Engineer: The target is an FHA domain-containing protein from Comamonadaceae.

Target sequence: MPKMIISLDGAVLKEVQLTKDRTSLGRRPYNDIVIDNMAVSGEHAVLKISGAEGHIEDLNSTNGTYVNGKSVKKQLLHHGDTVEIGKYKIQYVDEANAGESAINGAIKVMSGPAAGREMALVKPVTTIGKAGVGVASITRTFTGFVVTHVEGDRPPTLNGMAVGAEPVALNHGDLIELAGTQMQFVQQ

Starting binder: DIIIRQLDKGKFKLLYDNISLEKAKEISGKKINEYAPAQFFKKDGYYYLFEINEKGKVSVYKSKLPN

Predicted complex (target, then binder):
């Protein structure tokens, strides 16, 4: 049974089991998931469950409905997807279908002797680099992929910006550079 | 030449198996993202892998080498 986990500013506010075919989200108290905030429309969005599939649909909200950072009108959800309504983050959790996620990521090497190689990010953690020189990690999350600096005097860069120990989200097309080697994150 | 490879748990020593998320947070001394299947970091000269299984339990691995 899928569920939604509602949070604000990193603090979990509630968990809701999705027991109905249609679950409404909005500010007004008659919604199934009530988000009492002025940035949220009275009838903001609806989650529809049909068989094993869940879809989020925006109900012409004032501030929009976002899935993994992208504005949507209607979107199929997969395990680990994050829906944003106002400042609220709502994670769609469907453990029964976690292995069927449509979130696929790979690293394509863009420079150096290994240029042209591509590696699918199928395991939870992938390391990049060389011990004693510099190491970055790419970790799968429910919402996508993040990159962190693990070791070395020169951190990796993401689109030219240094990456520290705090995870930074990866988007399709992002360029990662470590130890003079450029790589591109790609996602289908 | 840099190396890109998926983490090989066989090179790590299992320290804790199937512990609660609450205990894992206490052990790590760091905020663990409970909605990610894994977290990997370096602390005090050692590399740590925290894995969260489908029941929400955590296994903790440690190595002197990063992978």
């Amino acid at each position: 049974m899928p569920k939604m986990i509602i949070s604000l500013d990193g603090a979990v506010l509630k968990e809701v089991q999705l027991t109905k075919d249609r679950t409404s989200l909005g500010r007004r108290p008659y919604n199934d998931i009530v988000i009492d905030n002025m940035a949220v429309s009275g009838e903001h969005a609806v989650l529809k469950i049909s068989g094993a599939e869940g879809h989020i649909e925006d109900l012409n909200s004032t501030n929009g409905t976002y899935v993994n950072g992208k504005s949507v009108k209607k979107q199929l959800l997969h395990h680990g997807d994050t829906v944003e309504i106002g400042k609220y983050k709502i994670q769609y959790v469907d453990e029964a279908n976690a292995g069927e996620s449509a979130i696929n990521g790979a690293i394509k090497v863009m420079s150096g002797p290994a240029a042209g190689r591509e590696m699918a990010l199928v395991k939870p953690v992938t390391t990049i680099g060389k011990a004693g020189v510099g190491v970055a990690s790419i970790t799968r999350t429910f919402t996508g992929f993040v990159v962190t600096h693990v070791e070395g005097d020169r951190p990796p860069t993401l689109n030219g910006m240094a990456v520290g120990a705090e995870p930074v989200a990866l988007n399709h097309g992002d360029l990662i550079e470590l130890a003079g080697t450029q790589m591109q994150f790609v996602q289908q | 030449d840099i190396i890109i490879r998926q983490l090989d748990k066989g090179k790590f020593k299992l320290l804790y198996d199937n512990i609660s998320l609450e205990k894992a947070k206490e052990i790590s001394g760091k905020k663990i993202n409970e909605y990610a299947p894994a977290q990997f970091f370096k602390k005090d000269g050692y590399y740590y892998l925290f894995e969260i299984n489908e029941k929400g339990k955590v296994s903790v691995y440690k190595s002197k080498l990063p992978n």

Analyst: All structures and outcomes here are a structural model's predictions, plausible but not verified by measurement.

Engineer: Does binding get worse or better with Arg5Leu and Asn67His in the binder?

Analyst: Worse, the model predicts. Arg5, in the binder's first strand, pairs backbone to backbone with target Thr127, and the binder's terminal Asn67 hydrogen-bonds to the same threonine. The variant cannot be placed reliably, so its contacts are unknown, and neither mutation can be blamed alone.

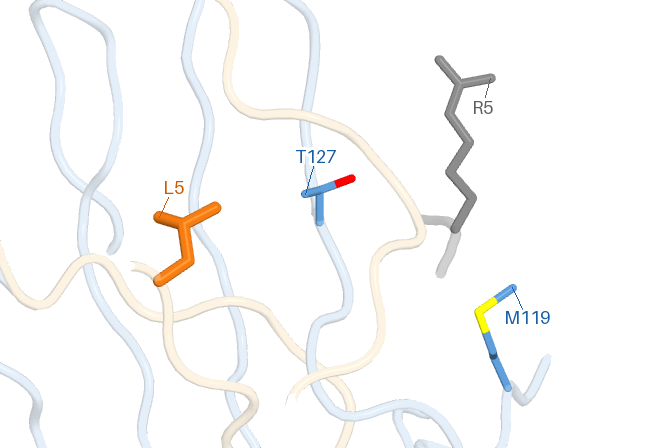
Arg5Leu is overlaid on the earlier pose near target Met119 and Thr127, with the old side chain gray, the new one orange and target residues blue. These views use one predicted model apiece and draw its polar contacts as dashes; the description keeps to bonds found in a majority of the models.

Engineer: Do Asp1Glu and Leu7Asn improve or worsen binding?

Analyst: They are predicted to worsen it. Binder Asp1 only grazes target Pro113 and Lys130, whereas binder Leu7 rests against target Val125 and pairs with its backbone. No dependable arrangement emerges for the variant. A polar asparagine may suit that valine poorly, though the two mutations are not separated.

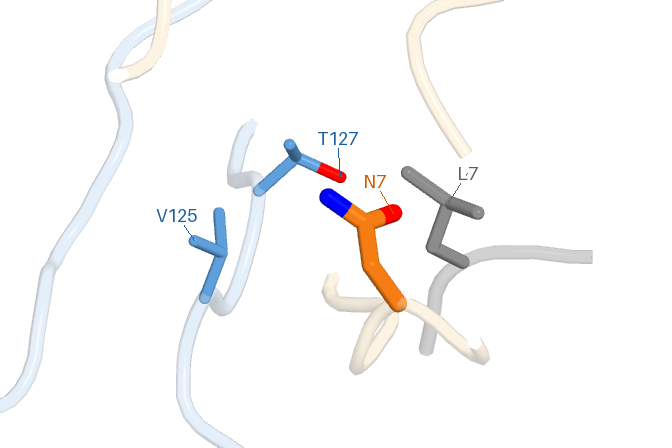
Leu7Asn is shown with target Val125 and Thr127.

Engineer: Does Ile3Phe tend to improve or spoil binding?

Analyst: It seems to do neither in the model. The backbone hydrogen bond to target Gly129 remains, and the new ring lies along the target from Thr127 to Lys130. Meanwhile, binder Ile4, Lys42 and Asn67 lose packing against target Met183, Glu151 and Thr127, respectively, which may cancel the gain. The starting sequence remains the best design so far.

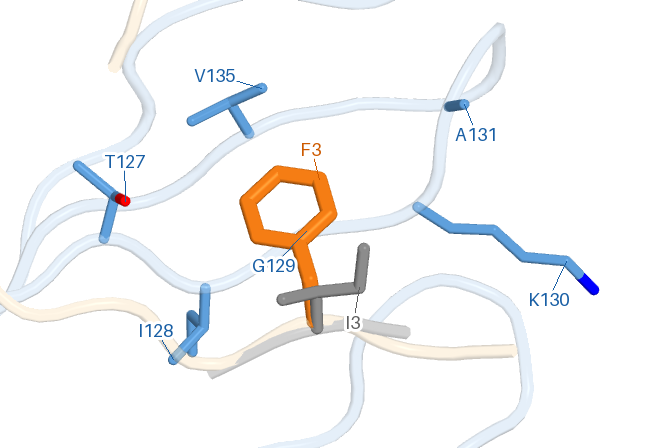
Ile3Phe is shown with target Thr127 through Ala131 and Val135.

Engineer: Is binding worse or better with Arg5Tyr and Tyr35Asp?

Analyst: Most likely worse, by prediction. Beforehand, binder Arg5 pairs with target Thr127, and binder Tyr35 leans on target Phe142. Aspartate would be a poor partner for that nonpolar ring, but the variant's position is too uncertain to confirm this or to divide the blame.

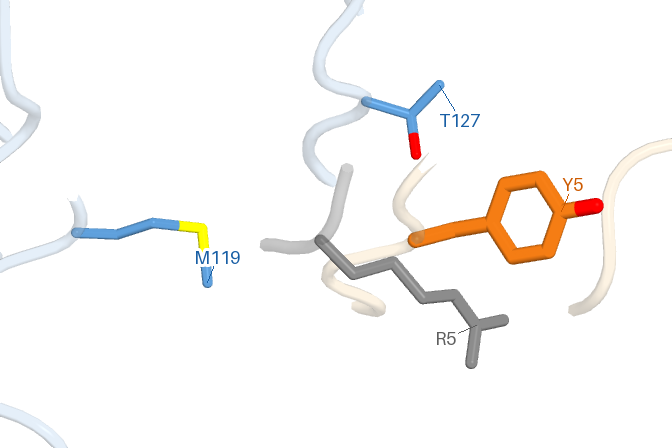
Arg5Tyr is overlaid on the earlier pose beside target Met119 and Thr127.

Engineer: Do Tyr16Phe and Phe40Ile improve binding or worsen it?

Analyst: Neither; the prediction looks neutral. Binder position 16, in the second strand, has no lasting contact with either ring. In the third strand, Phe40 covers target Val125, Thr127 and Val150, while the smaller isoleucine keeps only Val125. Binder Gln6 gains contact with target Met119, and binder Ile4 leaves target Met183. Neither mutation is kept.

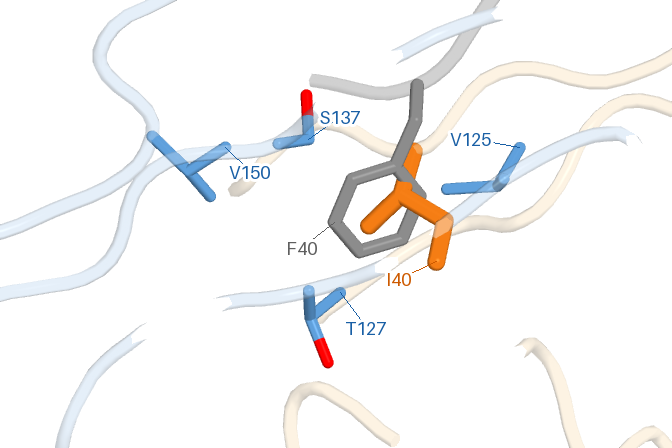
Phe40Ile is shown with target Val125, Thr127, Ser137 and Val150.

Engineer: Do Arg5Met, Lys42Glu and Asn67Ile tend to improve or spoil binding?

Analyst: They are expected to spoil it. Binder Arg5 and Asn67 originally engage target Thr127, and binder Lys42 lies against target Glu151. A glutamate there could repel Glu151, and isoleucine has no side-chain hydrogen bond to offer Thr127. Both ideas are inferences, since the model finds no trustworthy complex.

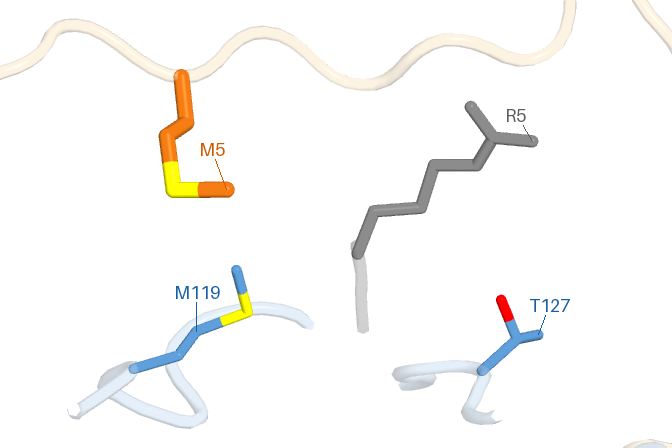
Arg5Met is overlaid on the earlier pose beside target Met119 and Thr127.

Engineer: Does binding get worse or better with Phe40Leu alone?

Analyst: Most likely neither, according to the model. Leucine only brushes target Val125, Thr127, Ser137 and Val150, giving up the ring's closer packing. As with isoleucine, the large ring appears dispensable in the starting binder, which is still the best design so far.

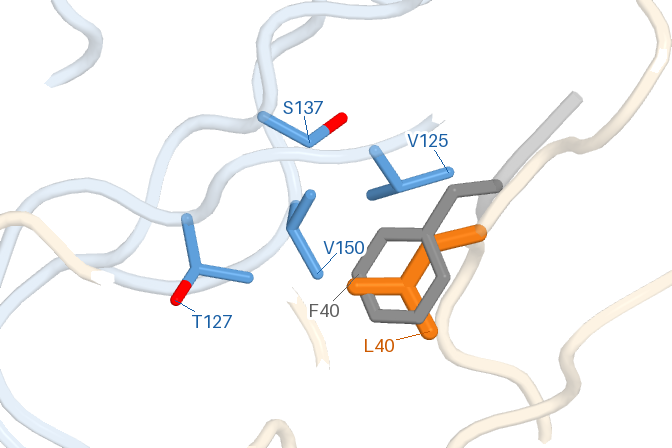
Phe40Leu is shown with target Val125, Thr127, Ser137 and Val150.

Engineer: Can you tell me whether Lys42Tyr with Asn67Glu improves or worsens binding?

Analyst: Neither; predicted binding is about the same. Binder Tyr42 reaches target Val150 as well as Glu151, while binder Glu67 lets go of target Thr127. That threonine gains a hydrogen bond to the backbone of binder Pro66 and loses one to binder Arg5, although the strand pairing survives. These exchanges may balance out, and the pair is not carried forward.

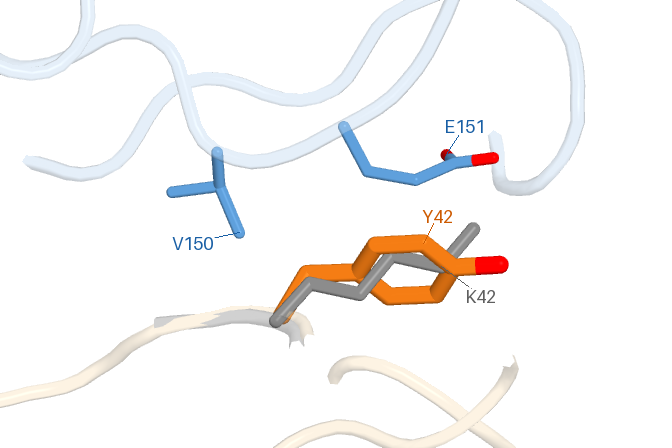
Lys42Tyr is shown with target Val150 and Glu151.

Engineer: Do Ile3Phe, Ala36Leu and Phe41Ile together tend to improve or spoil binding?

Analyst: They tend to improve it in the model, making this the best design so far. Binder Phe3 keeps its backbone bond and spreads over target Thr127 through Lys130 and Val135. In a binder loop, Ala36 only skims target Arg140 through Phe142, whereas leucine reaches the nonpolar Val146 and Pro167. Binder Ile41 just grazes target Val150, where Phe41 has no regular contact.

Elsewhere, binder Pro37 gains target Thr141, binder Phe40 gains target Ser137, and binder Asn67 releases target Thr127. Added hydrophobic packing is a plausible reason for the gain. Ile3Phe alone is neutral, so one or both companions seem necessary, but neither is isolated.

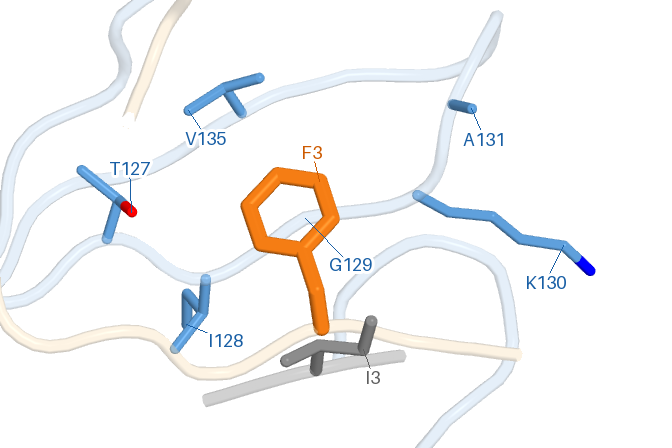
Ile3Phe is shown with target Thr127 through Ala131 and Val135.

Engineer: Building on that design, is binding worse or better with Tyr35Ser and Tyr47Pro?

Analyst: Far worse, the model predicts. In the best design so far, binder Tyr35 sits against target Asn68, Gly69 and Thr82 and hydrogen-bonds to Glu84. Tyr47, in the binder's fourth strand, covers target Val150 and Glu151 and hydrogen-bonds to the latter. The variant has no reliable placement. Both rings are gone, and proline, lacking a backbone NH, may also disrupt the strand.

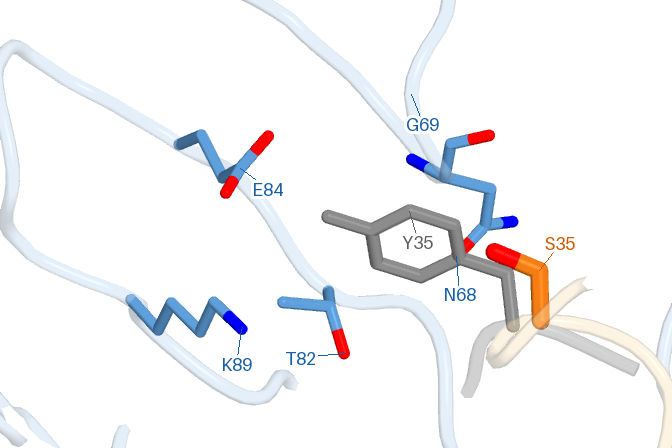
Tyr35Ser is overlaid on the earlier pose near target Asn68, Gly69, Thr82, Glu84 and Lys89.

Engineer: Does Leu36Arg improve or worsen binding?

Analyst: It worsens predicted binding greatly. Arginine still meets target Pro167 but loses leucine's contact with Val146, and neighbouring binder Pro37 comes away from target Thr141. This lone mutation shows that position 36 matters in the model, probably because a compact hydrophobic side chain suits that nonpolar patch better than a long, charged one.

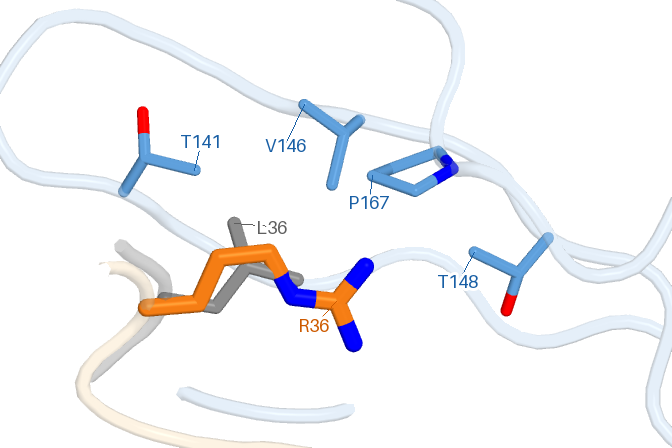
Leu36Arg is shown with target Thr141, Val146, Thr148 and Pro167.

Engineer: Would Phe3Gln, Glu34Arg and Pro37Gln tend to improve or spoil binding?

Analyst: They are expected to spoil it badly. The binder gives up the ring lying along target Thr127 through Lys130, the glutamate that forms a salt bridge with target Lys89, and the proline against target Thr141 and Phe142. Lost packing, charge repulsion or a looser loop could each contribute, but without a credible complex the cause stays open.

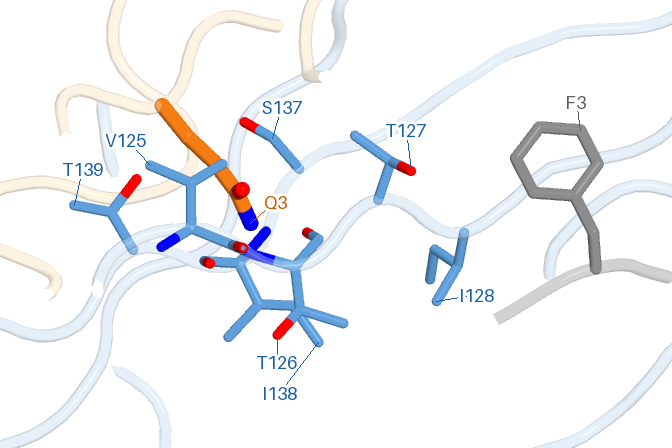
Phe3Gln is overlaid on the earlier pose near target Val125 through Ile128 and Ser137 through Thr139.

Engineer: Does binding get worse or better with Asn33Tyr and Phe40Leu?

Analyst: Far better, by prediction, and this becomes the best design so far. Binder Asn33 hardly reaches target Pro167, while tyrosine lies against both Glu166 and Pro167; aromatic rings often stack well on proline. Binder Leu40 keeps only target Val150 from the phenylalanine's broader footprint. Binder Lys31 also gains a salt bridge with target Glu166, and in the binder's tail, Pro66 meets target Val135 and Asn67 regains its bond to target Thr127.

The new loop contacts are a tempting explanation, since Phe40Leu alone is neutral. That result comes from the starting binder, however, so either mutation could contribute here.

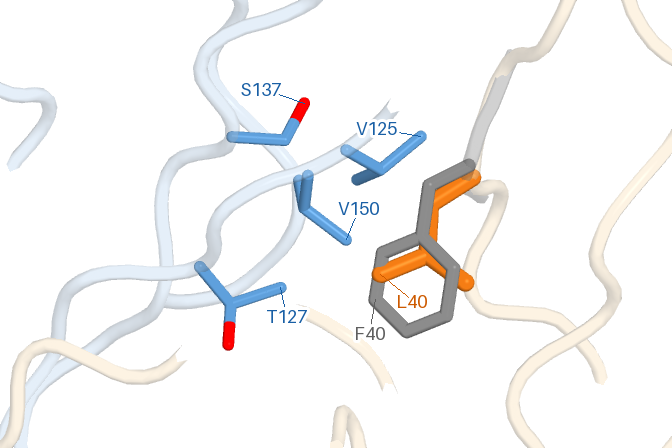
Phe40Leu is shown with target Val125, Thr127, Ser137 and Val150.

Engineer: Do the reversions Phe3Ile and Leu40Phe improve or worsen binding?

Analyst: They worsen it sharply in the model. Binder Ile3 keeps the backbone bond to target Gly129 but loses the ring's packing, while binder Phe40 touches target Thr127 and Ser137 besides Val150. The binder shifts, its Ile2 and Ile4 leave target Met183, and its Lys31 loses the salt bridge. Swapping these residues singly makes little difference in the starting binder, so their value seems to depend on the surrounding design.

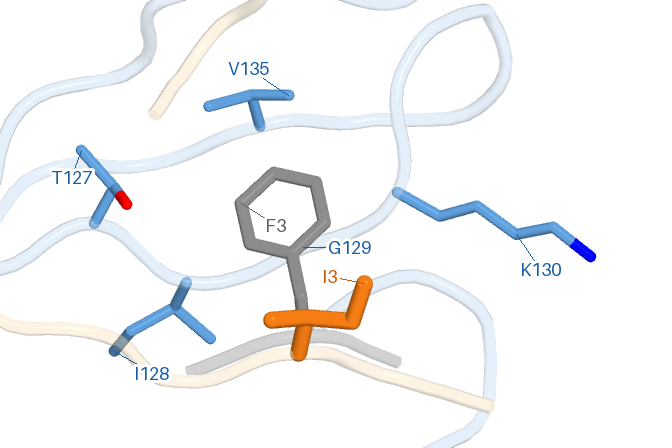
Phe3Ile is shown with target Thr127 through Lys130 and Val135.

Engineer: Does Gln6Gly tend to improve or spoil binding?

Analyst: It tends to improve predicted binding, and it joins the best design so far. Gln6, in the binder's first strand, hydrogen-bonds to the backbone of target Val122 and Lys123 and rests against Lys123. Glycine has only glancing contact with target Met119, Lys123, Val125 and Thr126. The contacts do not explain the gain; perhaps removing the side chain lets the strand settle more easily.

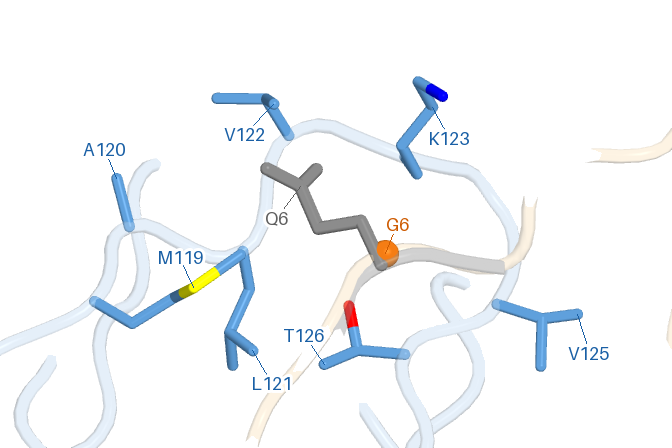
Gln6Gly is shown with target Met119 through Lys123, Val125 and Thr126.

Engineer: Is binding worse or better with Leu36Pro and Tyr47Phe?

Analyst: Much worse, the model predicts. Binder Pro36 retains target Val146 and Pro167 and adds Thr139, which also bonds to the backbone of binder Ala38. Binder Phe47 keeps target Val150 but loses both packing and the hydrogen bond with Glu151. Binder Phe3 leaves target Val135, binder Lys31 loses its salt bridge, and binder Tyr33 loses a hydrogen bond to the backbone of target Ala165. The missing hydroxyl, a loop reshaped by proline, or both may be responsible.

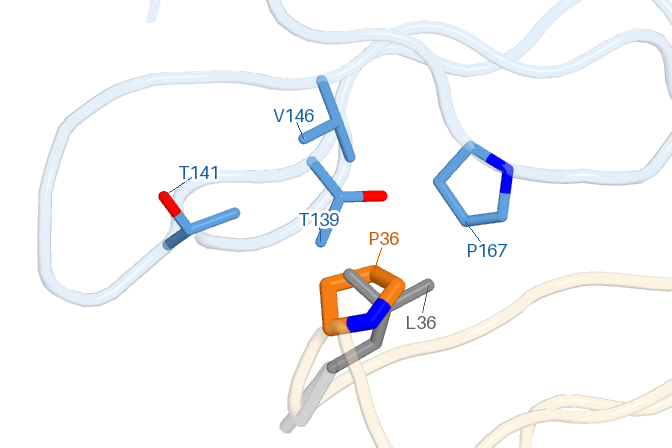
Leu36Pro is shown with target Thr139, Thr141, Val146 and Pro167.

Engineer: Which design is best overall?

Analyst: The one carrying Ile3Phe, Gln6Gly, Asn33Tyr, Ala36Leu, Phe40Leu and Phe41Ile. It is predicted to bind far better than the start, and its interface is modelled with confidence.

Final binder: DIFIRGLDKGKFKLLYDNISLEKAKEISGKKIYEYLPAQLIKKDGYYYLFEINEKGKVSVYKSKLPN

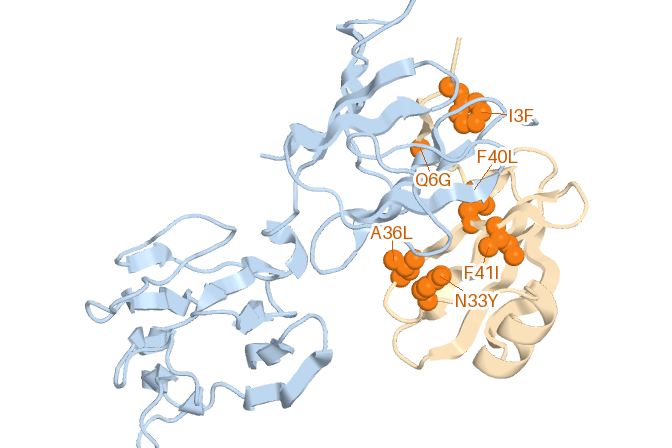
The final complex shows the target in pale blue and the binder in pale orange, with side chains that differ from the start as orange spheres.

Engineer: What does this target want from a binder?

Analyst: The predictions favor backbone pairing of binder positions 3, 5 and 7 with target Gly129, Thr127 and Val125, flanked by hydrophobic side chains. Binder Ile2 sits on target Thr181 and Met183, Phe3 on the stretch around target Gly129, Ile4 on target Met119 and Ile128, and Leu7 on target Val125. Glycine is preferred to glutamine at binder position 6.

They also favor covering target Val146 and Pro167 with binder Leu36, while binder Tyr33 engages target Ala165 through Pro167 and binder Lys31 pairs with target Glu166. Target Val150 and Glu151 are met by the binder's nonpolar Leu40, positive Lys42 and hydrogen-bonding Tyr47.

The clearest thing to avoid is arginine at binder position 36. Other warnings come only from combined binder mutations: replacing Arg5, making position 3 or 7 polar, removing Tyr35 or Tyr47, putting proline at 36, or restoring Ile3 and Phe40 together. Extra contacts alone do not ensure better predicted binding, so each gain should be weighed against what it displaces elsewhere.